The target is the HTH HARE-type domain of the probable DNA-directed RNA polymerase subunit delta from Leuconostoc mesenteroides subsp. mesenteroides.

Target sequence: FALVEIATAILTEHKEAMPFSSLVQEIQEFLEVDAETFKSRLSQFYTDLNTDGSFISLGNNEWALRAW

Starting antibody Fv, with heavy (HC) and light (LC) chains each numbered sequentially: VH: QVQLVESGGGVVRPGRSLRLSCAASGFTFSNYDMNWVRQAPGKGLEWVAYINDDGSTKYYRDSVKGRFTISRDDSKNTLYLQMNSLRTEDTAVYYCARRLYDEESGIKYDSGMDVWGLGTTVTVSS VL: DIVMTQSPLSLSVTPGEPASISCRSSQSRRSSNGHFTIDWYLQKPGHSPQLLIYLASLRASGVPDRFSGSGSGTEYTLKISRVEAEDVGVYYCMQSSRHRATFGQGTKLEIK

Computed backbone of the complex, before any changes:
Amino acid sequence: FALVEIATAILTEHKEAMPFSSLVQEIQEFLEVDAETFKSRLSQFYTDLNTDGSFISLGNNEWALRAW
Amino acid sequence: QVQLVESGGGVVRPGRSLRLSCAASGFTFSNYDMNWVRQAPGKGLEWVAYINDDGSTKYYRDSVKGRFTISRDDSKNTLYLQMNSLRTEDTAVYYCARRLYDEESGIKYDSGMDVWGLGTTVTVSS
Amino acid sequence: DIVMTQSPLSLSVTPGEPASISCRSSQSRRSSNGHFTIDWYLQKPGHSPQLLIYLASLRASGVPDRFSGSGSGTEYTLKISRVEAEDVGVYYCMQSSRHRATFGQGTKLEIK
Repeated sequence: FALVEIATAILTEHKEAMPFSSLVQEIQEFLEVDAETFKSRLSQFYTDLNTDGSFISLGNNEWALRAW
Repeated sequence: QVQLVESGGGVVRPGRSLRLSCAASGFTFSNYDMNWVRQAPGKGLEWVAYINDDGSTKYYRDSVKGRFTISRDDSKNTLYLQMNSLRTEDTAVYYCARRLYDEESGIKYDSGMDVWGLGTTVTVSS
Repeated sequence: DIVMTQSPLSLSVTPGEPASISCRSSQSRRSSNGHFTIDWYLQKPGHSPQLLIYLASLRASGVPDRFSGSGSGTEYTLKISRVEAEDVGVYYCMQSSRHRATFGQGTKLEIK
């Protein structure tokens, strides 16, 4: 699964904005990939969060679903 | 080389003030959020204060709130901790630490203090 | 009121053998502070702390791959696959939530 799809699911379940770092840690807890492989995907995930129309930054690196 | 150097520690009586400084070098200081962390003699680590990269956001542990002020001067690459109304329980080694920041991707992390200073000692004693 | 509880508080390990240190948070994911992250630090005797692990599992630059972090929910673990003499010191976990942080009490690791 794309990391943004997992992020959408996590945000939907929690029903509140999350700091980027907390969101990353929860995504990793969900995935069964090694830490170095996961670490290599973080730059693209951050780019996708900023460019995907489904997410909005609330400042201080807090992220939410735009539909909210 | 990336470096943080604290100064301004000393021996003072309760109720007095000290200002700690932390000189940064070898990196773009203005990109980094900063923390103060202290360690009382023979004790563990204790987070004290946080300041974000542009100085607009500051947080303090409850026991120092209202007495301590974190600040930064990016033109001097220096972090400060103004400590007023000092108490004996403030006796500790004080470290400055920078928050992890990935300069290539621009990712800021909410944790991960990757560079620490050597510490400066504050003793508050009657 | 975030409390980080480390276990054990002290351990003695034969060189080459594994070691495991756990850290438990008093906060759950469903609390207002449930959006937290976990770091691990080592403070060698006479030195400043150094970052080992951030975001529960990511190794900091220059940290050997014998160090690994894992965990979820309220329970997190640091593992050293083969302890070396240079690993002696006090290990701290740290929970961070929205830039406020709390350290565990520390775990002293000794050789032998």

All structures and binding outcomes here are computed predictions, and none has been measured.

Q: HC D110 rests against target S21 and makes a backbone hydrogen bond to it, while LC R29 forms salt bridges with target E26 and E29. Is the HC D110H, LC R29H mutant predicted to bind less well than the starting design?

A: Yes, far less well, so the start remains the baseline. The mutant cannot be placed reliably on the target. Lost charge pairing is a plausible cause, but either mutation could be responsible.

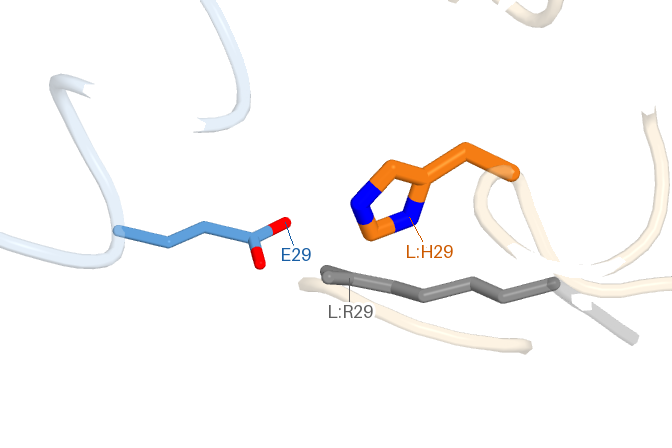
LC R29H near target E29, with the old binder laid onto the new pose (old side chain gray, new orange, target blue). Throughout, dashed lines are the polar contacts of just the one model drawn; only those that persist from model to model count as bonds in the text.

Q: HC G106 grazes target Y46, and LC T37 sits against target S21. What do HC G106M and LC T37Q do to predicted affinity?

A: They leave it about the same, and neither is kept. HC M106 still only grazes Y46. LC Q37 retains the S21 contact and adds a hydrogen bond to target S22, which may merely replace one to water.

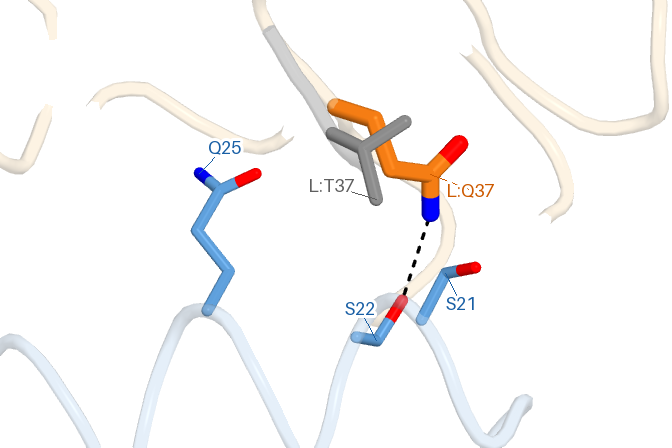
LC T37Q with target S21, S22 and Q25.

Q: HC Y109 brushes target S21 and L42, and the framework residue LC Y54 brushes target K39. Do HC Y109Q and LC Y54D leave predicted binding intact?

A: No, they impair it and are dropped. HC Q109 lightly touches target S21 and N61, and LC D54 has no stable contact. Hydrogen bonds to target N60 appear, but LC R59 loses its salt bridge to target E36. One or both tyrosines may help position nearby loops.

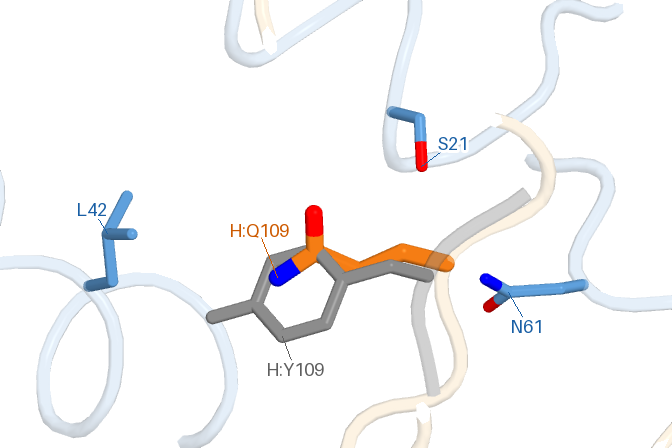
HC Y109Q with target S21, L42 and N61.

Q: HC K108, in CDR-H3, hydrogen-bonds through its backbone to target N61, and LC L58, in CDR-L2, touches target A35. How does binding shift, if at all, with HC K108D and LC L58F?

A: It is predicted to shift upward, and this mutant becomes the baseline. HC D108 keeps the backbone bond, while LC F58 reaches target A35, F38, K39 and L42. The larger ring probably covers this mostly nonpolar helical patch better, though the pair alone cannot show which mutation helps.

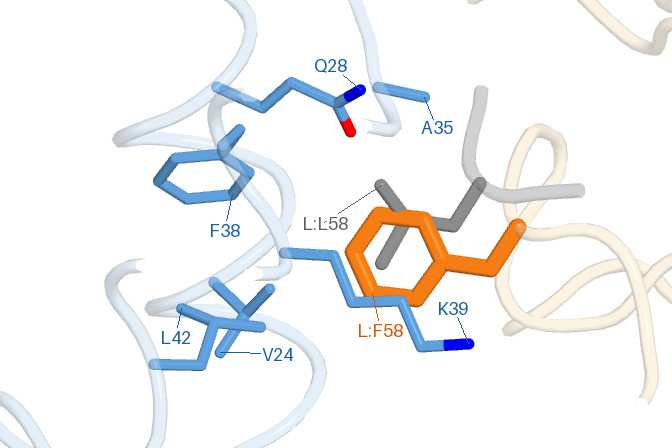
LC L58F with target V24, Q28, A35, F38, K39 and L42.

Q: HC G106 skims target Y46, while LC H35, in CDR-L1, lies against target P19 and hydrogen-bonds to S22. Is it true that HC G106M and LC H35N leave binding unaffected?

A: No, modelled binding drops, and the baseline stands. Both new residues preserve those contacts, so the contacts do not explain the loss.

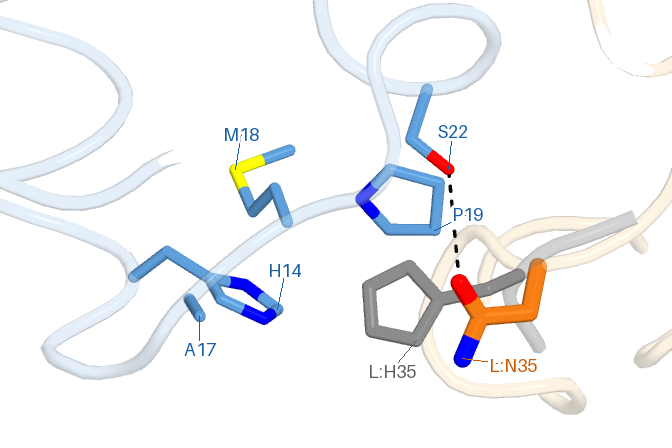
LC H35N with target H14, A17, M18, P19 and S22.

Q: LC G34, in CDR-L1, and LC S96, in CDR-L3, make no lasting target contact. Does the LC G34V, LC S96N mutant bind less well than the baseline?

A: No, it is predicted to bind better, and both mutations carry forward. Neither new residue engages the target, and LC R29 loses its salt bridge to target E26. The contacts leave the gain unexplained, although altered loop shape is possible.

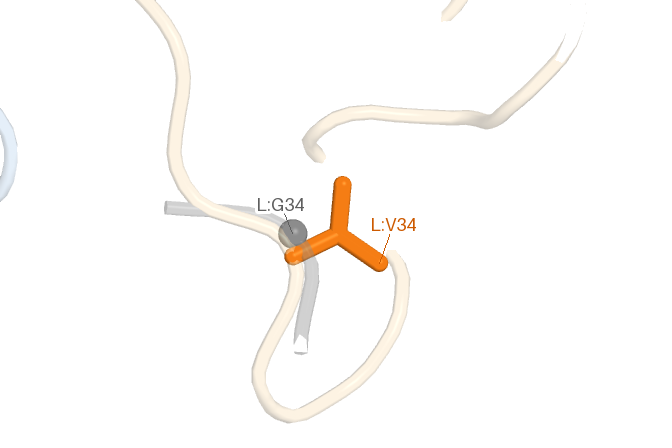
LC G34V, with no target residue close enough to draw.

Q: LC R29 now hydrogen-bonds to target Q25 and pairs with E29, while LC F58 covers its helical patch. What do LC R29L and LC F58L do to predicted affinity?

A: They lower it and are discarded. LC L29 only brushes Q25, and LC L58 holds just target A35. LC R30 picks up salt bridges to target E26 and E29, apparently too little to offset the losses.

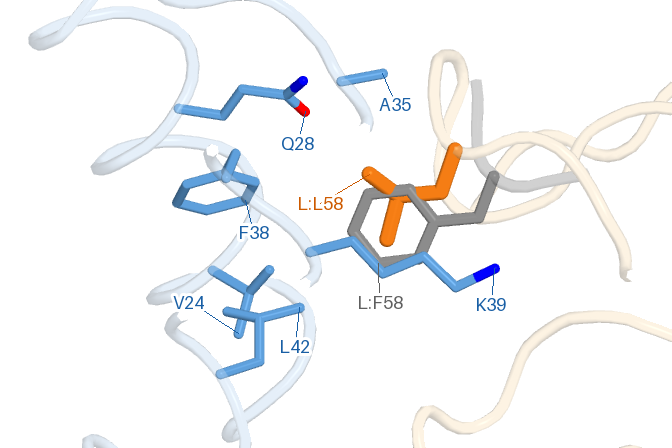
LC F58L with target V24, Q28, A35, F38, K39 and L42.

Q: LC F58 spans target A35, F38, K39 and L42, and LC R98, in CDR-L3, forms a salt bridge with target E62. Do LC F58L and LC R98Q leave predicted binding intact?

A: No, they impair it, so the baseline holds. LC L58 retains only K39, and LC Q98 disengages. Either reduced packing or the missing charge pair could account for this.

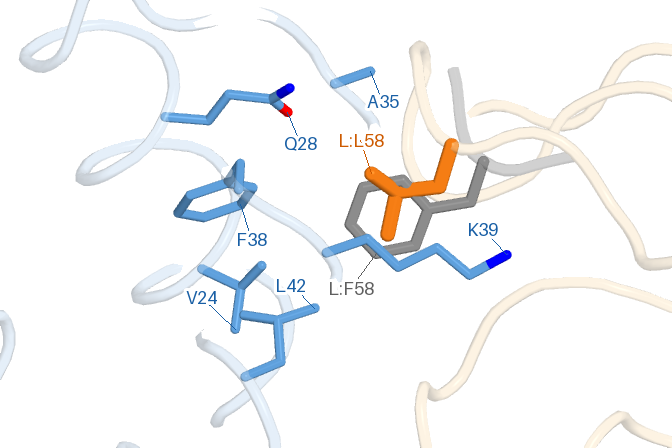
LC F58L beside target V24, Q28, A35, F38, K39 and L42.

Q: HC D108 bonds through its backbone to N61 in a target loop. How does binding shift, if at all, with HC D108N?

A: It shifts slightly upward in the prediction, and the mutation joins the baseline. The backbone bond persists, and HC S105 now meets target S43. A neutral amide may sit more comfortably than a charge beside this loop.

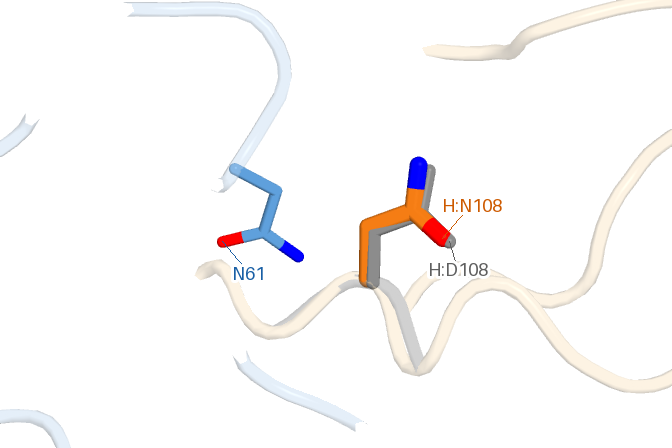
HC D108N with target N61.

Q: LC F58 still lies across target A35, F38, K39 and L42. Is it true that LC F58L alone leaves binding unaffected?

A: No, predicted binding drops, and phenylalanine stays. Leucine reaches A35 and K39 but misses F38 and L42, and CDR-H3 loses some packing too. This single mutation isolates the ring's value, which likely comes from burying those hydrophobic side chains.

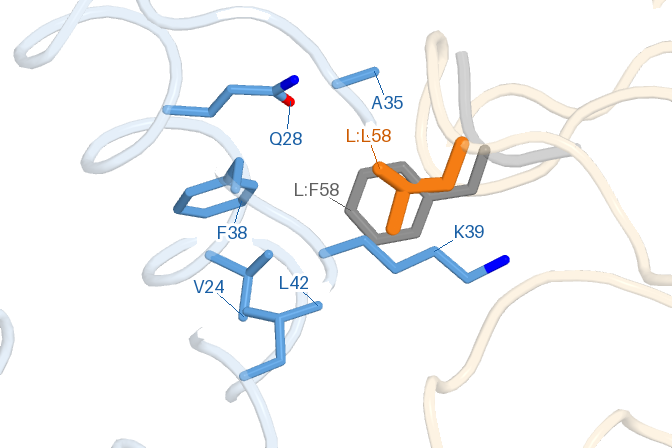
LC F58L near target V24, Q28, A35, F38, K39 and L42.

Q: LC R29 engages target Q25 and E29, and LC F58 occupies the helical patch. With HC N108 now present, what do LC R29L and LC F58L do to predicted affinity?

A: They lower it again and are not kept. LC L29 leans on Q25 without polar bonds, and LC L58 misses target F38 and L42. Losing the ring could suffice, so the arginine's contribution remains uncertain.

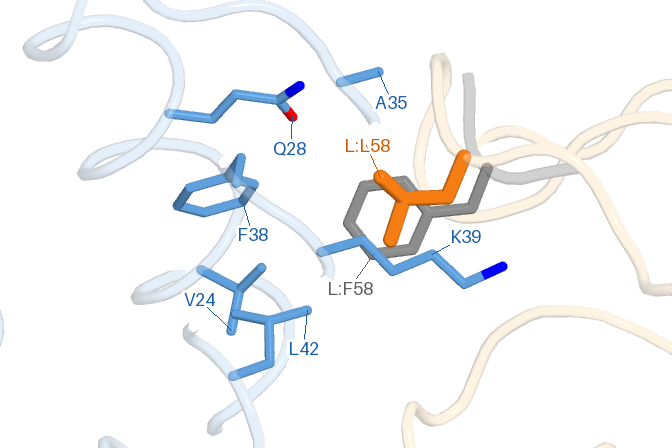
LC F58L with target V24, Q28, A35, F38, K39 and L42.

Q: LC R98 pairs with E62 on a target strand. Does LC R98G leave predicted binding intact?

A: Yes, essentially untouched, and the baseline is retained. Glycine makes no stable target contact, so the salt bridge seems dispensable, perhaps because water competes for both charges. This points to LC F58L as the likelier cost in its pairing with LC R98Q.

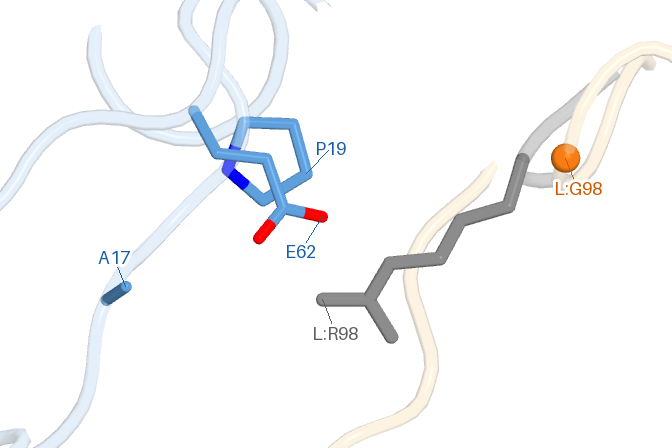
LC R98G with target A17, P19 and E62.

Q: HC D53, in CDR-H2, has no persistent target contact, while LC F58 meets the helical patch. How does binding shift, if at all, with HC D53N and LC F58L?

A: Computed binding shifts downward, and neither is adopted. HC N53 remains unengaged, and LC L58 again misses target F38 and L42, which probably explains the decline.

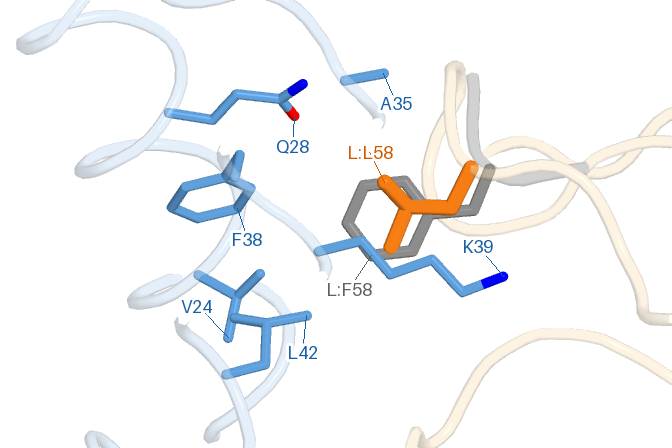
LC F58L beside target V24, Q28, A35, F38, K39 and L42.

Q: LC L55, in CDR-L2, presses against Q25 on a target helix. Is it true that LC L55N leaves binding unaffected?

A: No, predicted binding drops sharply, so leucine stays. LC N55 adds backbone and side-chain hydrogen bonds to Q25, but LC F36 loses its backbone bond to that residue, and LC R29 loses its salt bridge to target E29. The amide may disrupt a polar network that leucine supports.

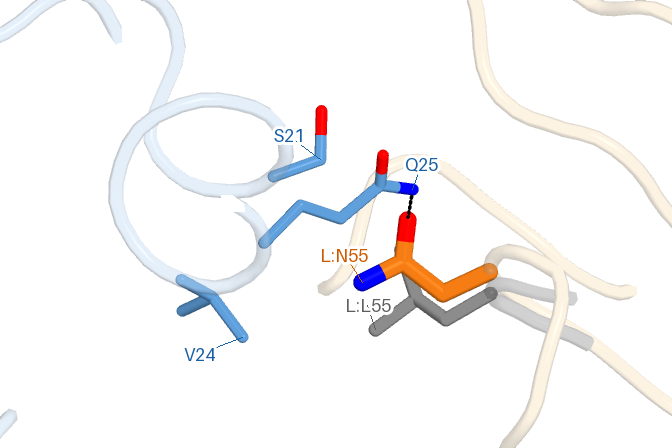
LC L55N with target S21, V24 and Q25.

Q: HC N108 makes a backbone bond to target N61, and LC F58 covers the helical patch. Is the HC N108K, LC F58L mutant expected to bind less well than the baseline?

A: Yes, far less well, and it is set aside. The backbone bond survives, while LC L58 reaches only target A35 and K39. The loss exceeds that of LC F58L alone, suggesting that lysine's length or positive charge adds a penalty.

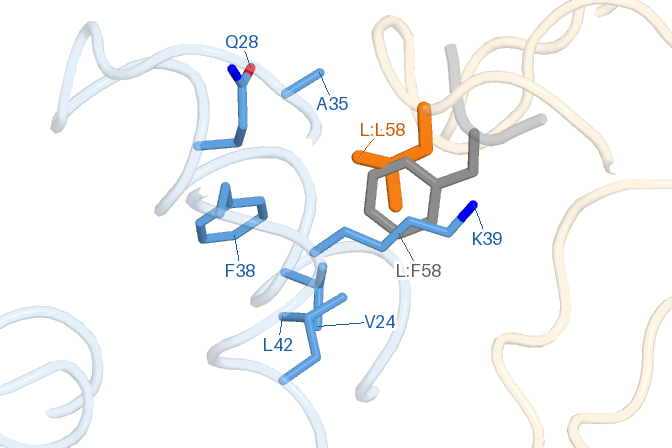
LC F58L near target V24, Q28, A35, F38, K39 and L42.

Q: In CDR-H3, HC I107 nestles against target F20, L42 and Y46, and HC D110 now grazes target N61. What do HC I107T and HC D110L do to predicted affinity?

A: They lower it, leaving the baseline in place. HC T107 keeps F20 and Y46 but loses L42, while HC L110 settles against N61. A smaller, polar threonine probably suits this hydrophobic cluster less well, though neither mutation is isolated.

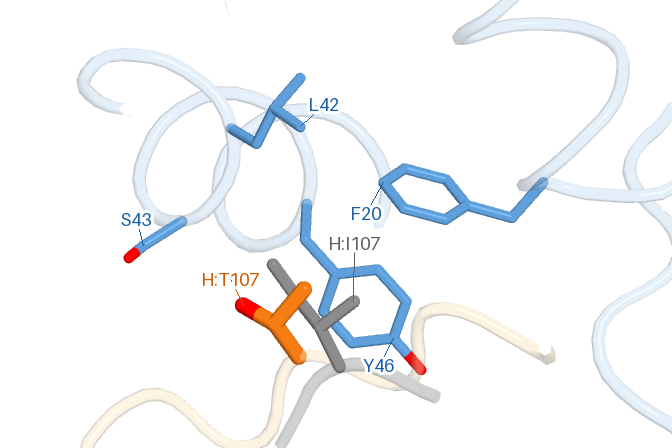
HC I107T with target F20, L42, S43 and Y46.

The best design carries HC K108N with LC G34V, L58F and S96N. Its interface is confidently modelled, and it is predicted to bind far better than the start.

Final sequence: VH: QVQLVESGGGVVRPGRSLRLSCAASGFTFSNYDMNWVRQAPGKGLEWVAYINDDGSTKYYRDSVKGRFTISRDDSKNTLYLQMNSLRTEDTAVYYCARRLYDEESGINYDSGMDVWGLGTTVTVSS VL: DIVMTQSPLSLSVTPGEPASISCRSSQSRRSSNVHFTIDWYLQKPGHSPQLLIYLASFRASGVPDRFSGSGSGTEYTLKISRVEAEDVGVYYCMQNSRHRATFGQGTKLEIK

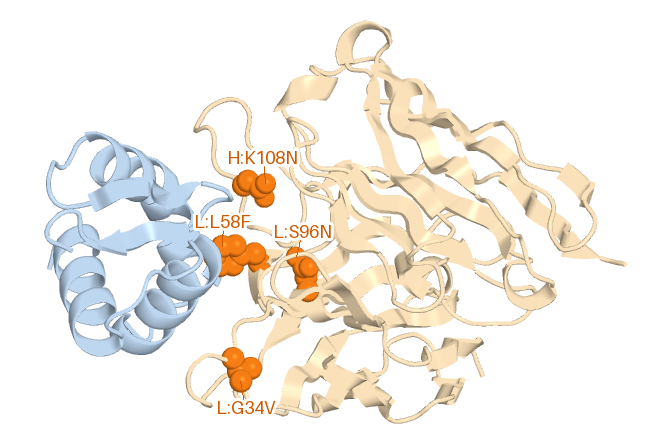
The final complex, with the target pale blue, the binder pale orange and side chains that differ from the start as orange spheres.

The predictions favor hydrophobic coverage of the target's helices. The clearest preference is phenylalanine over leucine at LC 58, reaching target F38 and L42. HC I107 and HC Y109 together cover target F20, L42 and Y46, although support for bulky side chains there comes only from paired mutations. Around target S22, Q25 and E29, the predictions favor nonpolar LC L55 and, less certainly, a positive LC R29 and a hydrogen-bonding LC H35. At HC 108, neutral asparagine does slightly better than aspartate, and LC V34 and LC N96 are favored as a pair for unclear reasons.

The predictions argue against shrinking LC 58, placing a polar amide at LC 55 or returning lysine to HC 108. Polar contacts alone are a poor guide: the LC R98 salt bridge can go with little predicted effect, and new hydrogen bonds can come at the expense of existing ones.